# Tuning an antibody Fv against a Pseudomonas DUF4440 protein

The starting design was an antibody Fv modelled against a DUF4440 domain-containing protein from Pseudomonas, straddling a helical patch and a neighbouring loop. Residues are numbered sequentially along each chain, not by an antibody scheme.

Target: MELSDHLLMLERQLQQAEVRADRQLLDALLADDFLEFGASGGRWNKAQVLQSLPQQDFIERSISEFSLQPLAADLAQVTYLCHNAAAGGRAAGSAWRSSLWRCREGRWQMLFHQGTPRPGA

Starting design: VH: QVQLVQSGAEVKKPGSSVKVSCKASGYTFSAYQISWVRQAPGQGLEYLGYIIPGLGAINYNEKFKGRVTITADKSTSTAYMELSSLRSEDTAVYYCARSNPPSSSSDAFGVWGQGTMVTVSS VL: DVVMTQSPLSLPVTLGQPASISCRSSQSLLLDNGKASLNWFQQRPGQSPRRLIYKGSNRDSGVPDRFSGSGSGTDFTLKISRVEAEDVGVYYCMQRLQLPFTFGQGTKLEIK

The predicted pose of the binder on its target:
């Protein structure tokens, strides 16, 4: 499996309800030094994400315009457009996303994630 | 209490396929990496690939590209390795092994199944 | 692929004497945290491999303290301070730094 396909699959897994609700799967996907600047302006580390994410309302998401930039043998940047479905009175929306992924001992984990919301449709 | 129990020995003809199972117990199956390793008689150990069941994240050793398929069934906590187009050189004991999640305490291959002998003969 | 080379491949030892097994990798196994991505396994006759040492020098739970791992970078050593009859078997080093994971050829330890 090419690296681009692999990281796209992992990004999609982080968008799945069952993964987002499972602390152990999140632990496997996130580096211990993970940092996120969320689309809502929040700043979260790994412990905060593991605690908060399972308690958040689920939003169906999809990915388009996925792009991978290898930075080193063990480090890659991905960028994409994330689409949020309308749900629970919330309008559909989108955000530009970027992530850094780091490979340690044959396993890729997300090191950094940032969302930049786009103005409404 | 962590255990990996594999399916029984198999005798196969060249050109056929074999599917070995590895049933896990005593831990959260979906979050841990299960790796497959084989050992030909009198030989050393050779890595085949891994799966992280809850993520569907899979790696194959390029040497076996196209012949190895690794899957998992979360409902039965069972991982599978299928090797196709069998040759006599594929005669080996096949092992599954669990790795801890990647973290500051992570380690590899700490728990092994008992092994499954696969004999390929005409 | 990272090549792992063990020496000796055969190691006859007198009971109670020390034993030393060498493992060399074709590239550095050093991790960011100063540990090495190197494990040692023991395989007794007719059994599955058993992990002895992980990350170069950490002894696994239940492994007697006569076993120790050392080394860094590309050169690693497994030592047994006093060989016992139960130590008969084949010892393997393995790197997990990068895929595919690779093993040394094995060192067969026997009692003279």
């Amino acid at each position: 499996m090419e690296l681009s396909d692999h990281l796209l699959m992992l990004e999609r897994q982080l968008q799945q309800a069952e993964v987002r609700a499972d602390r152990q799967l999140l632990d496997a996907l996130l580096a211990d030094d993970f940092l996120e600047f969320g689309a809502s302006g929040g700043r979260w580390n790994k412990a905060q994400v593991l605690q908060s994410l399972p308690q958040q309302d689920f939003i169906e998401r999809s990915i388009s315009e996925f792009s991978l930039q290898p930075l080193a043998a063990d480090l890659a940047q991905v960028t994409y457009l994330c689409h949020n479905a309308a749900a629970g009175g919330r309008a559909a929306g989108s955000a530009w996303r970027s992530s850094l992924w780091r490979c340690r001992e044959g396993r890729w984990q997300m090191l950094f994630h940032q969302g930049t919301p786009r103005p409404g449709a | 209490q962590v255990q990996l129990v594999q399916s029984g020995a198999e005798v196969k003809k060249p050109g056929s396929s074999v599917k070995v199972s590895c049933k896990a117990s005593g831990y959260t199956f979906s979050a841990y990496q299960i790796s497959w390793v084989r050992q030909a008689p009198g030989q050393g150990l050779e890595y085949l690939g891994y799966i992280i069941p809850g993520l569907g994240a899979i790696n194959y050793n390029e040497k076996f590209k196209g012949r190895v398929t690794i899957t998992a069934d979360k409902s039965t906590s069972t991982a599978y390795m299928e090797l196709s187009s069998l040759r006599s050189e594929d005669t080996a004991v096949y092992y599954c092994a669990r790795s801890n999640p990647p973290s500051s305490s992570s380690d590899a291959f700490g728990v092994w199944g008992q092994g499954t002998m696969v004999t390929v003969s005409s | 692929d990272v090549v792992m080379t063990q020496s000796p491949l055969s190691l006859p030892v007198t009971l109670g004497q020390p034993a030393s097994i060498s493992c060399r990798s074709s590239q550095s196994l050093l991790l960011d945290n100063g540990k090495a991505s190197l494990n040692w396994f023991q395989q007794r006759p007719g059994q599955s491999p058993r992990r002895l040492i992980y990350k170069g020098s950490n002894r696994d739970s239940g492994v007697p303290d006569r076993f120790s791992g050392s080394g860094s970078g590309t050169d690693f050593t497994l030592k047994i301070s006093r060989v016992e009859a139960e130590d008969v078997g084949v010892y393997y080093c393995m790197q997990r730094l990068q895929l595919p994971f690779t093993f040394g050829q094995g060192t067969k330890l026997e009692i003279k």

On the helical side, heavy Thr28 and Ala31 met target Gln24, while heavy Leu55 rested on target Leu25 and Leu29. Heavy Gln33, Ile52 and Pro102 gathered around target Arg107, and heavy Tyr50 hydrogen-bonded to the backbone of target Gly106. The light chain covered target Arg104 to Gly106, with salt bridges from light Asp32 to target Arg104 and from light Arg96 to target Glu105.

Every structure and outcome here reflects a computed view of the interface, not a lab measurement.

## 1. Heavy Ala57→Met

Heavy Ala57, in CDR-H2, only grazed target His6, Met9 and Leu10. For predicted binding, the mutation to Met was detrimental, so the starting design remained the baseline.

Met lay against target His6, Leu10 and Arg107, yet the added contact did not pay off. A nonpolar chain may have screened the arginine from water without offering its charge a partner.

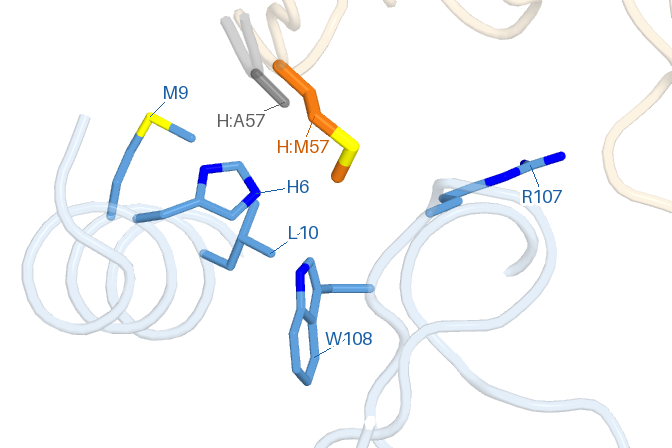
Heavy Ala57→Met, with the old side chain gray, the new one orange, and target His6, Met9, Leu10, Arg107 and Trp108 blue. Each close-up shows one of several predicted models, with close polar atoms joined by dashes; the text follows the consensus of the predictions, so the two can differ.

## 2. Light Asp32→Lys

Light Asp32, in CDR-L1, formed a salt bridge with target Arg104. Owing to the switch to Lys, the modelled complex weakened sharply, and Asp stayed.

The variant could not be placed reliably on the target. Reversing the charge probably turned an attraction into a repulsion.

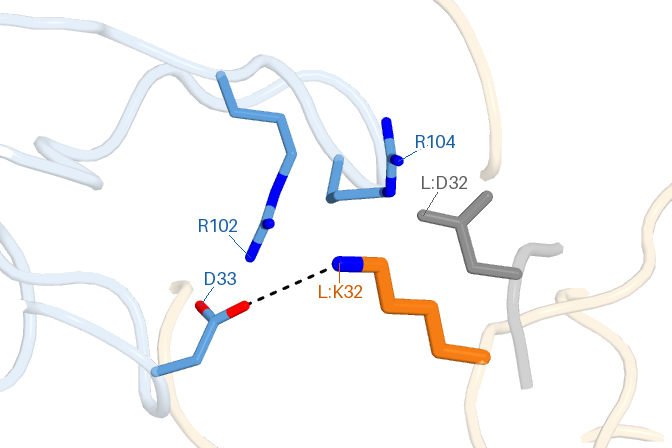
Light Asp32→Lys beside target Asp33, Arg102 and Arg104.

## 3. Heavy Leu55→Phe and light Ser37→Lys

Heavy Leu55, in CDR-H2, sat on target Leu25 and Leu29, its backbone hydrogen-bonded to target Gln13. Light Ser37, in CDR-L1, touched and hydrogen-bonded to target Glu105. The double mutant was predicted to be strongly affinity-reducing and was dropped.

No dependable binding mode emerged. Lys might seem a natural partner for glutamate, but either larger side chain could have crowded its site, and this variant could not separate their effects.

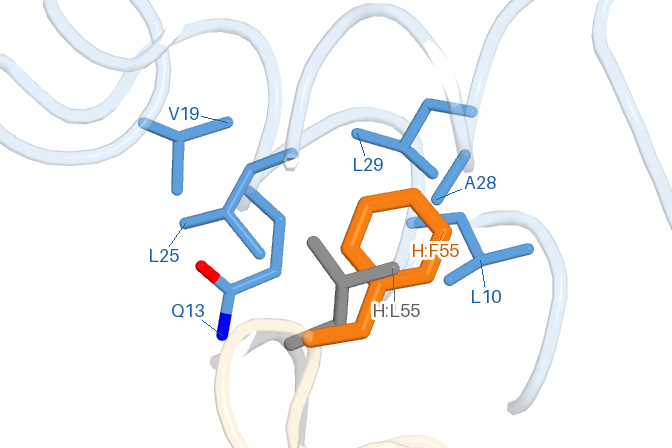
Heavy Leu55→Phe, overlaid on the baseline pose, among target Gln13, Val19, Leu25 and Leu29.

## 4. Heavy Ile52→Glu

Heavy Ile52, in CDR-H2, leaned against target Arg107. For computed binding, Glu here was highly detrimental, and Ile was kept.

The pose became uncertain. Ile probably supplied a shaped, nonpolar surface for the arginine to lie on. An acid would pay to shed its water there, and proximity alone does not guarantee a salt bridge.

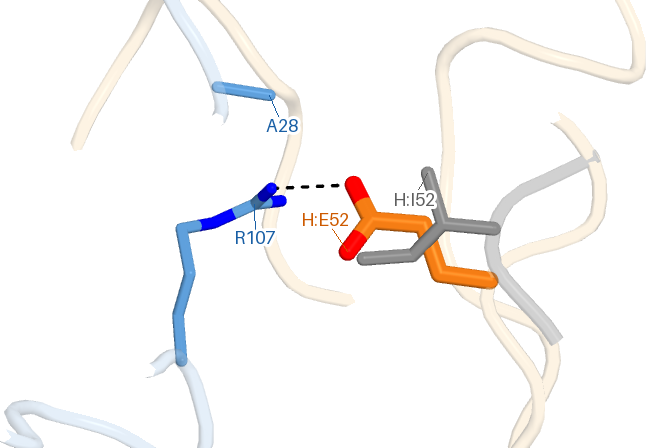
Heavy Ile52→Glu with target Ala28 and Arg107.

## 5. Light Leu97→Ser

Light Leu97, in CDR-L3, made only glancing contact with target Glu105 and Gly106. With the mutation to Ser, the predicted complex weakened, leaving the baseline unchanged.

Ser had no consistent contact with the target. So little contact was lost that the cause may have been indirect, perhaps poorer support for the CDR-L3 loop.

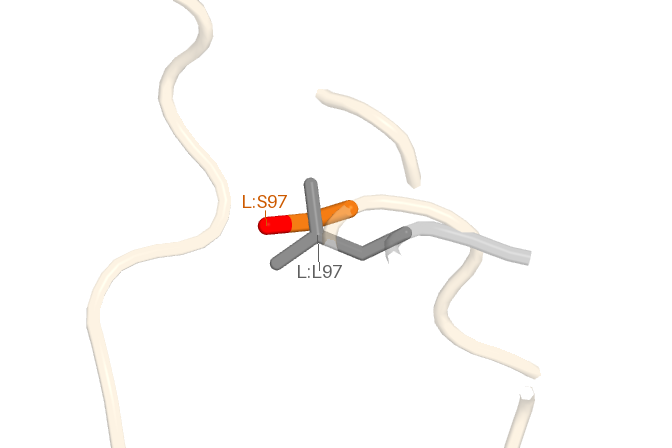
Light Leu97→Ser, with no target residue near enough to draw.

## 6. Heavy Gly54→Ser

Heavy Gly54, in CDR-H2, brushed target Gln13, Val19 and Leu25. The Ser mutant was computed to be strongly affinity-reducing, so Gly remained.

There was no trustworthy pose to inspect. Glycine may have allowed a backbone turn, or a close approach to the helices, that a side chain would hinder.

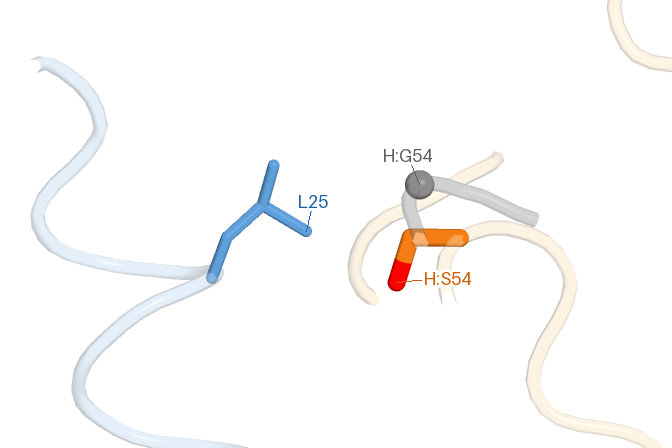
Heavy Gly54→Ser next to target Leu25.

## 7. Light Leu97→Phe

Light Leu97, at the fringe of target Glu105 and Gly106, was this time replaced with an aromatic residue. For predicted binding, the mutation was beneficial, and the variant became the baseline.

Phe skimmed the same two residues, so the contacts did not explain the gain. Taken with the Ser result, it suggested that hydrophobic bulk here helped hold the loop in shape.

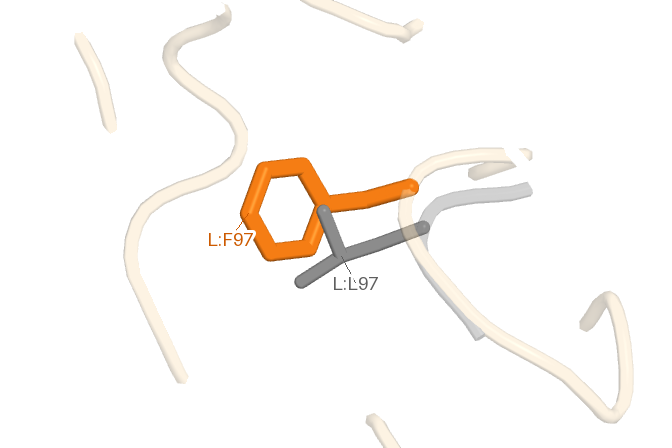
Light Leu97→Phe, with no target residue within drawing range.

## 8. Heavy Leu55→Trp

In the new baseline, heavy Leu55 nestled against target Val19, Leu25 and Leu29 and kept its backbone bond to target Gln13. Owing to the Trp mutation, the modelled complex weakened greatly, and Leu was retained.

The Fv found no convincing placement. The indole was probably too large for this hydrophobic patch, in keeping with the earlier variant containing Phe here.

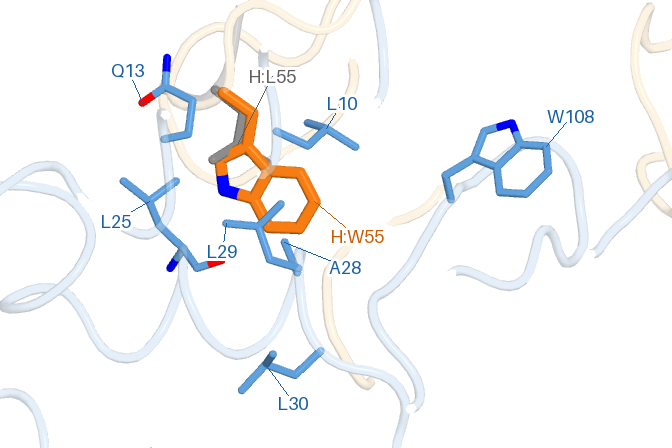
Heavy Leu55→Trp, overlaid on the baseline pose, among target Leu10, Gln13, Leu25, Leu29 and Trp108.

## 9. Heavy Ser106→Trp and light Ser37→Tyr

Heavy Ser106, in CDR-H3, had no lasting target contact, whereas light Ser37 hydrogen-bonded to target Glu105. This mutant was predicted to be severely affinity-reducing, and neither mutation was carried forward.

Its binding mode was unresolved. Tyr could have crowded the target glutamate, although Trp might also have disturbed CDR-H3.

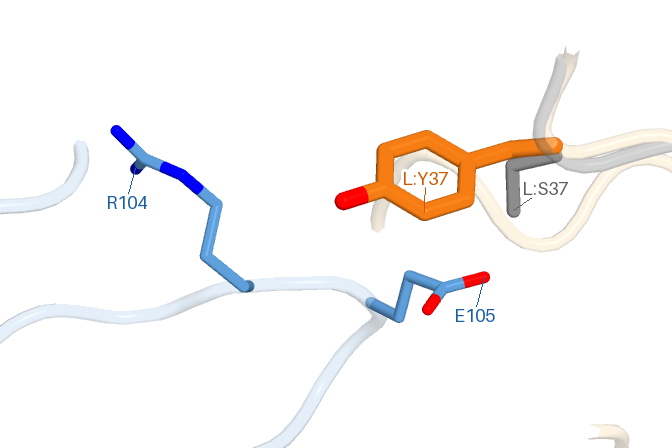
Light Ser37→Tyr, overlaid on the baseline pose, near target Arg104 and Glu105.

## 10. Heavy Ser105→Glu and light Phe101→Tyr

Heavy Ser105, in CDR-H3, made no regular contact with the target. Light Phe101, in CDR-L3, rested on target Glu105 and Gly106. For computed binding, the pair was beneficial, and both joined light Phe97 in the baseline.

Light Tyr101 hydrogen-bonded to the backbone of target Glu105, while the new heavy-chain glutamate found no steady partner. The added hydroxyl offered the more visible explanation, but neither mutation was tried alone, so the credit stayed with the pair.

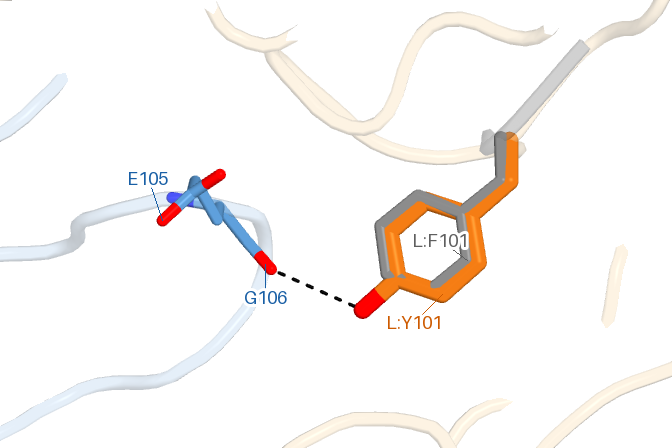
Light Phe101→Tyr beside target Glu105 and Gly106.

## 11. Light Ser37→Phe

Light Ser37 still sat against target Glu105 and hydrogen-bonded to it. With Phe in its place, the predicted complex weakened drastically, so Ser stayed.

No reliable pose was found. Phe removed the hydroxyl and added bulk, probably right beside the target's carboxylate. This single mutation suggested that losing Ser37 could also have been enough to sink the Lys and Tyr double mutants.

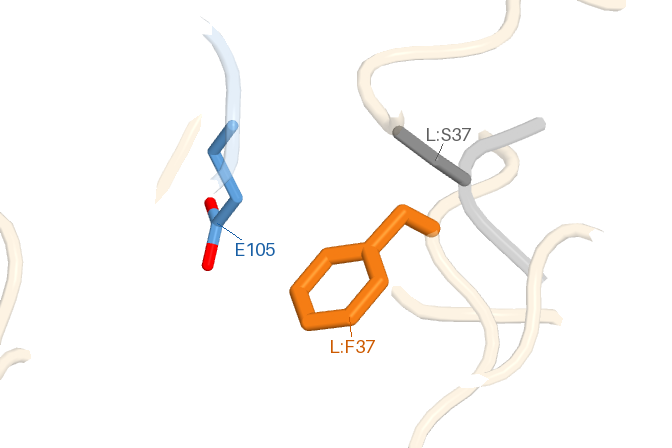
Light Ser37→Phe with target Glu105.

## 12. Light Asn33→Trp

Light Asn33, in CDR-L1, did not consistently touch the target. The Trp mutant was modelled as strongly affinity-reducing and was set aside.

Trp just reached target Asp27, and the Fv shifted on the target. The large ring may have disturbed the seating of CDR-L1, where neighbouring light Leu31 and Asp32 had gripped the target. A position without contacts is not necessarily free to change.

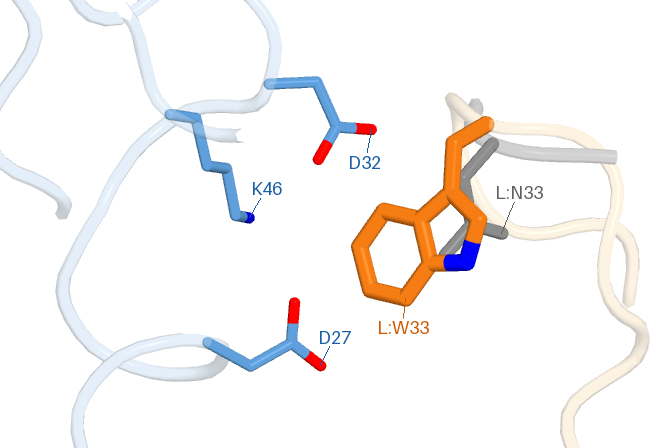
Light Asn33→Trp, with the old binder overlaid on the new pose, near target Asp27, Asp32 and Lys46.

## 13. Heavy Leu55→Val

Heavy Leu55 contacted target Leu25 and Leu29, with its backbone bonded to target Gln13. For predicted binding, shortening it to Val was highly detrimental, and the baseline held.

Val kept only the Leu29 contact. Elsewhere, light Arg96 lost its salt bridge to target Glu105 and came near the like-charged target Arg107. Since larger residues had also fared badly, the patch seemed to need leucine's particular reach and shape.

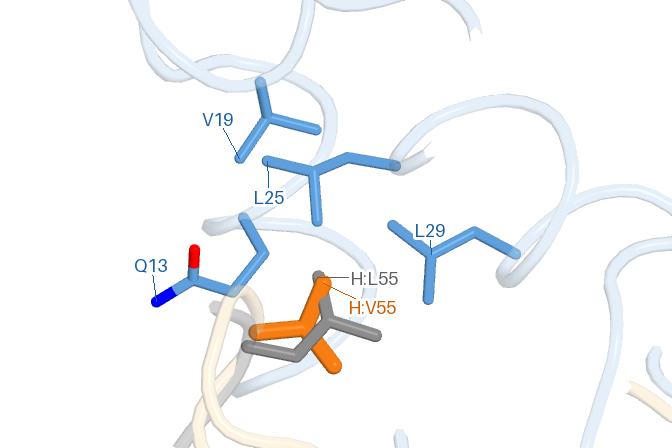
Heavy Leu55→Val among target Gln13, Val19, Leu25 and Leu29.

## 14. Heavy Ala57→Glu

Heavy Ala57 still lay just within reach of target His6, Met9 and Leu10. Owing to the Glu mutation, the computed complex strengthened, and this variant became the baseline.

Glu lay against target His6 and formed a salt bridge with target Arg107, while heavy Tyr50 lost its bond to the backbone of target Gly106. Met had reached both His6 and Arg107 too, so complementary charge probably mattered more than length.

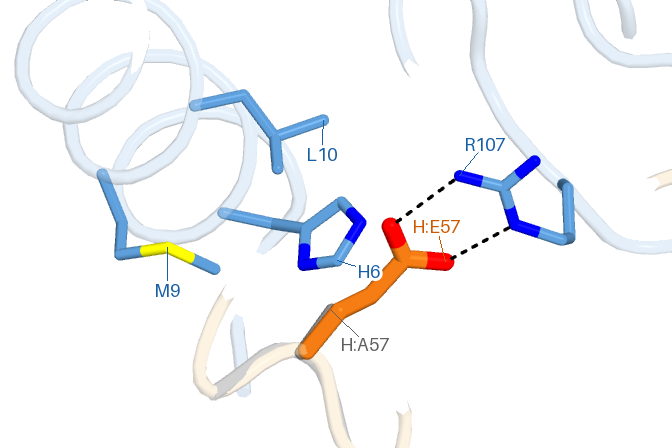
Heavy Ala57→Glu with target His6, Met9, Leu10 and Arg107.

## 15. Heavy Tyr50→Phe

Heavy Tyr50, in CDR-H2, now only brushed target Gly106 and Arg107. The Phe mutant was predicted to be roughly affinity-neutral, and the baseline kept Tyr.

Phe made the same faint contacts. With its hydrogen bond already gone, the hydroxyl apparently had little left to contribute.

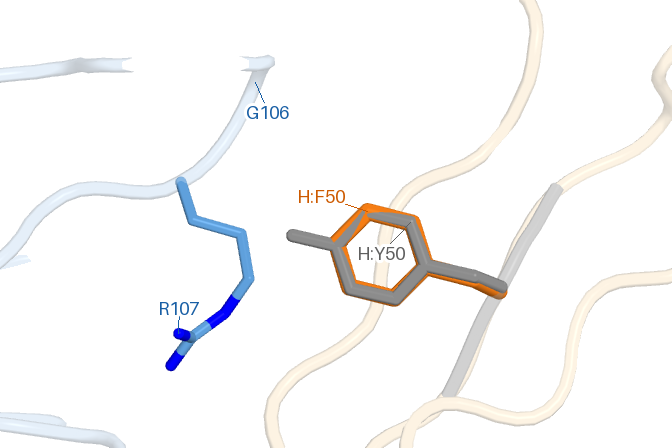
Heavy Tyr50→Phe beside target Gly106 and Arg107.

## The resulting design

The best design was variant 14, carrying heavy Ala57→Glu and Ser105→Glu with light Leu97→Phe and Phe101→Tyr.

Final design: VH: QVQLVQSGAEVKKPGSSVKVSCKASGYTFSAYQISWVRQAPGQGLEYLGYIIPGLGEINYNEKFKGRVTITADKSTSTAYMELSSLRSEDTAVYYCARSNPPSSESDAFGVWGQGTMVTVSS VL: DVVMTQSPLSLPVTLGQPASISCRSSQSLLLDNGKASLNWFQQRPGQSPRRLIYKGSNRDSGVPDRFSGSGSGTDFTLKISRVEAEDVGVYYCMQRFQLPYTFGQGTKLEIK

Its predicted binding was far better than the starting design's, and its interface was modelled with confidence. That model also showed a backbone-to-backbone hydrogen bond between light Phe97 and target Glu105, a salt bridge from heavy framework Lys74 to target Glu18, and heavy Pro101 against target Ala28.

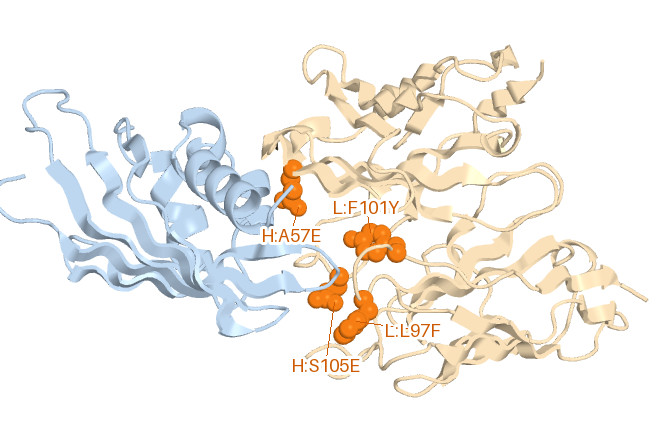
The whole final complex, with the target pale blue, the binder pale orange and the mutated side chains as orange spheres.

## What this target wants

The predictions favored a close, polar grip on target Arg104 to Arg107. That meant acids at light 32 and heavy 57 for the two arginines, nonpolar Ile at heavy 52 against target Arg107, and a small hydrogen-bonding Ser at light 37 for target Glu105. They also favored Phe at light 97, and Tyr at light 101 together with Glu at heavy 105. On the helical patch, they preferred Leu at heavy 55 with Gly beside it at heavy 54.

By the same predictions, the things to avoid were a positive charge at light 32, bulk at light 33 or 37, a small polar residue at light 97, an acid at heavy 52, Met at heavy 57, and either enlarging or shortening heavy Leu55.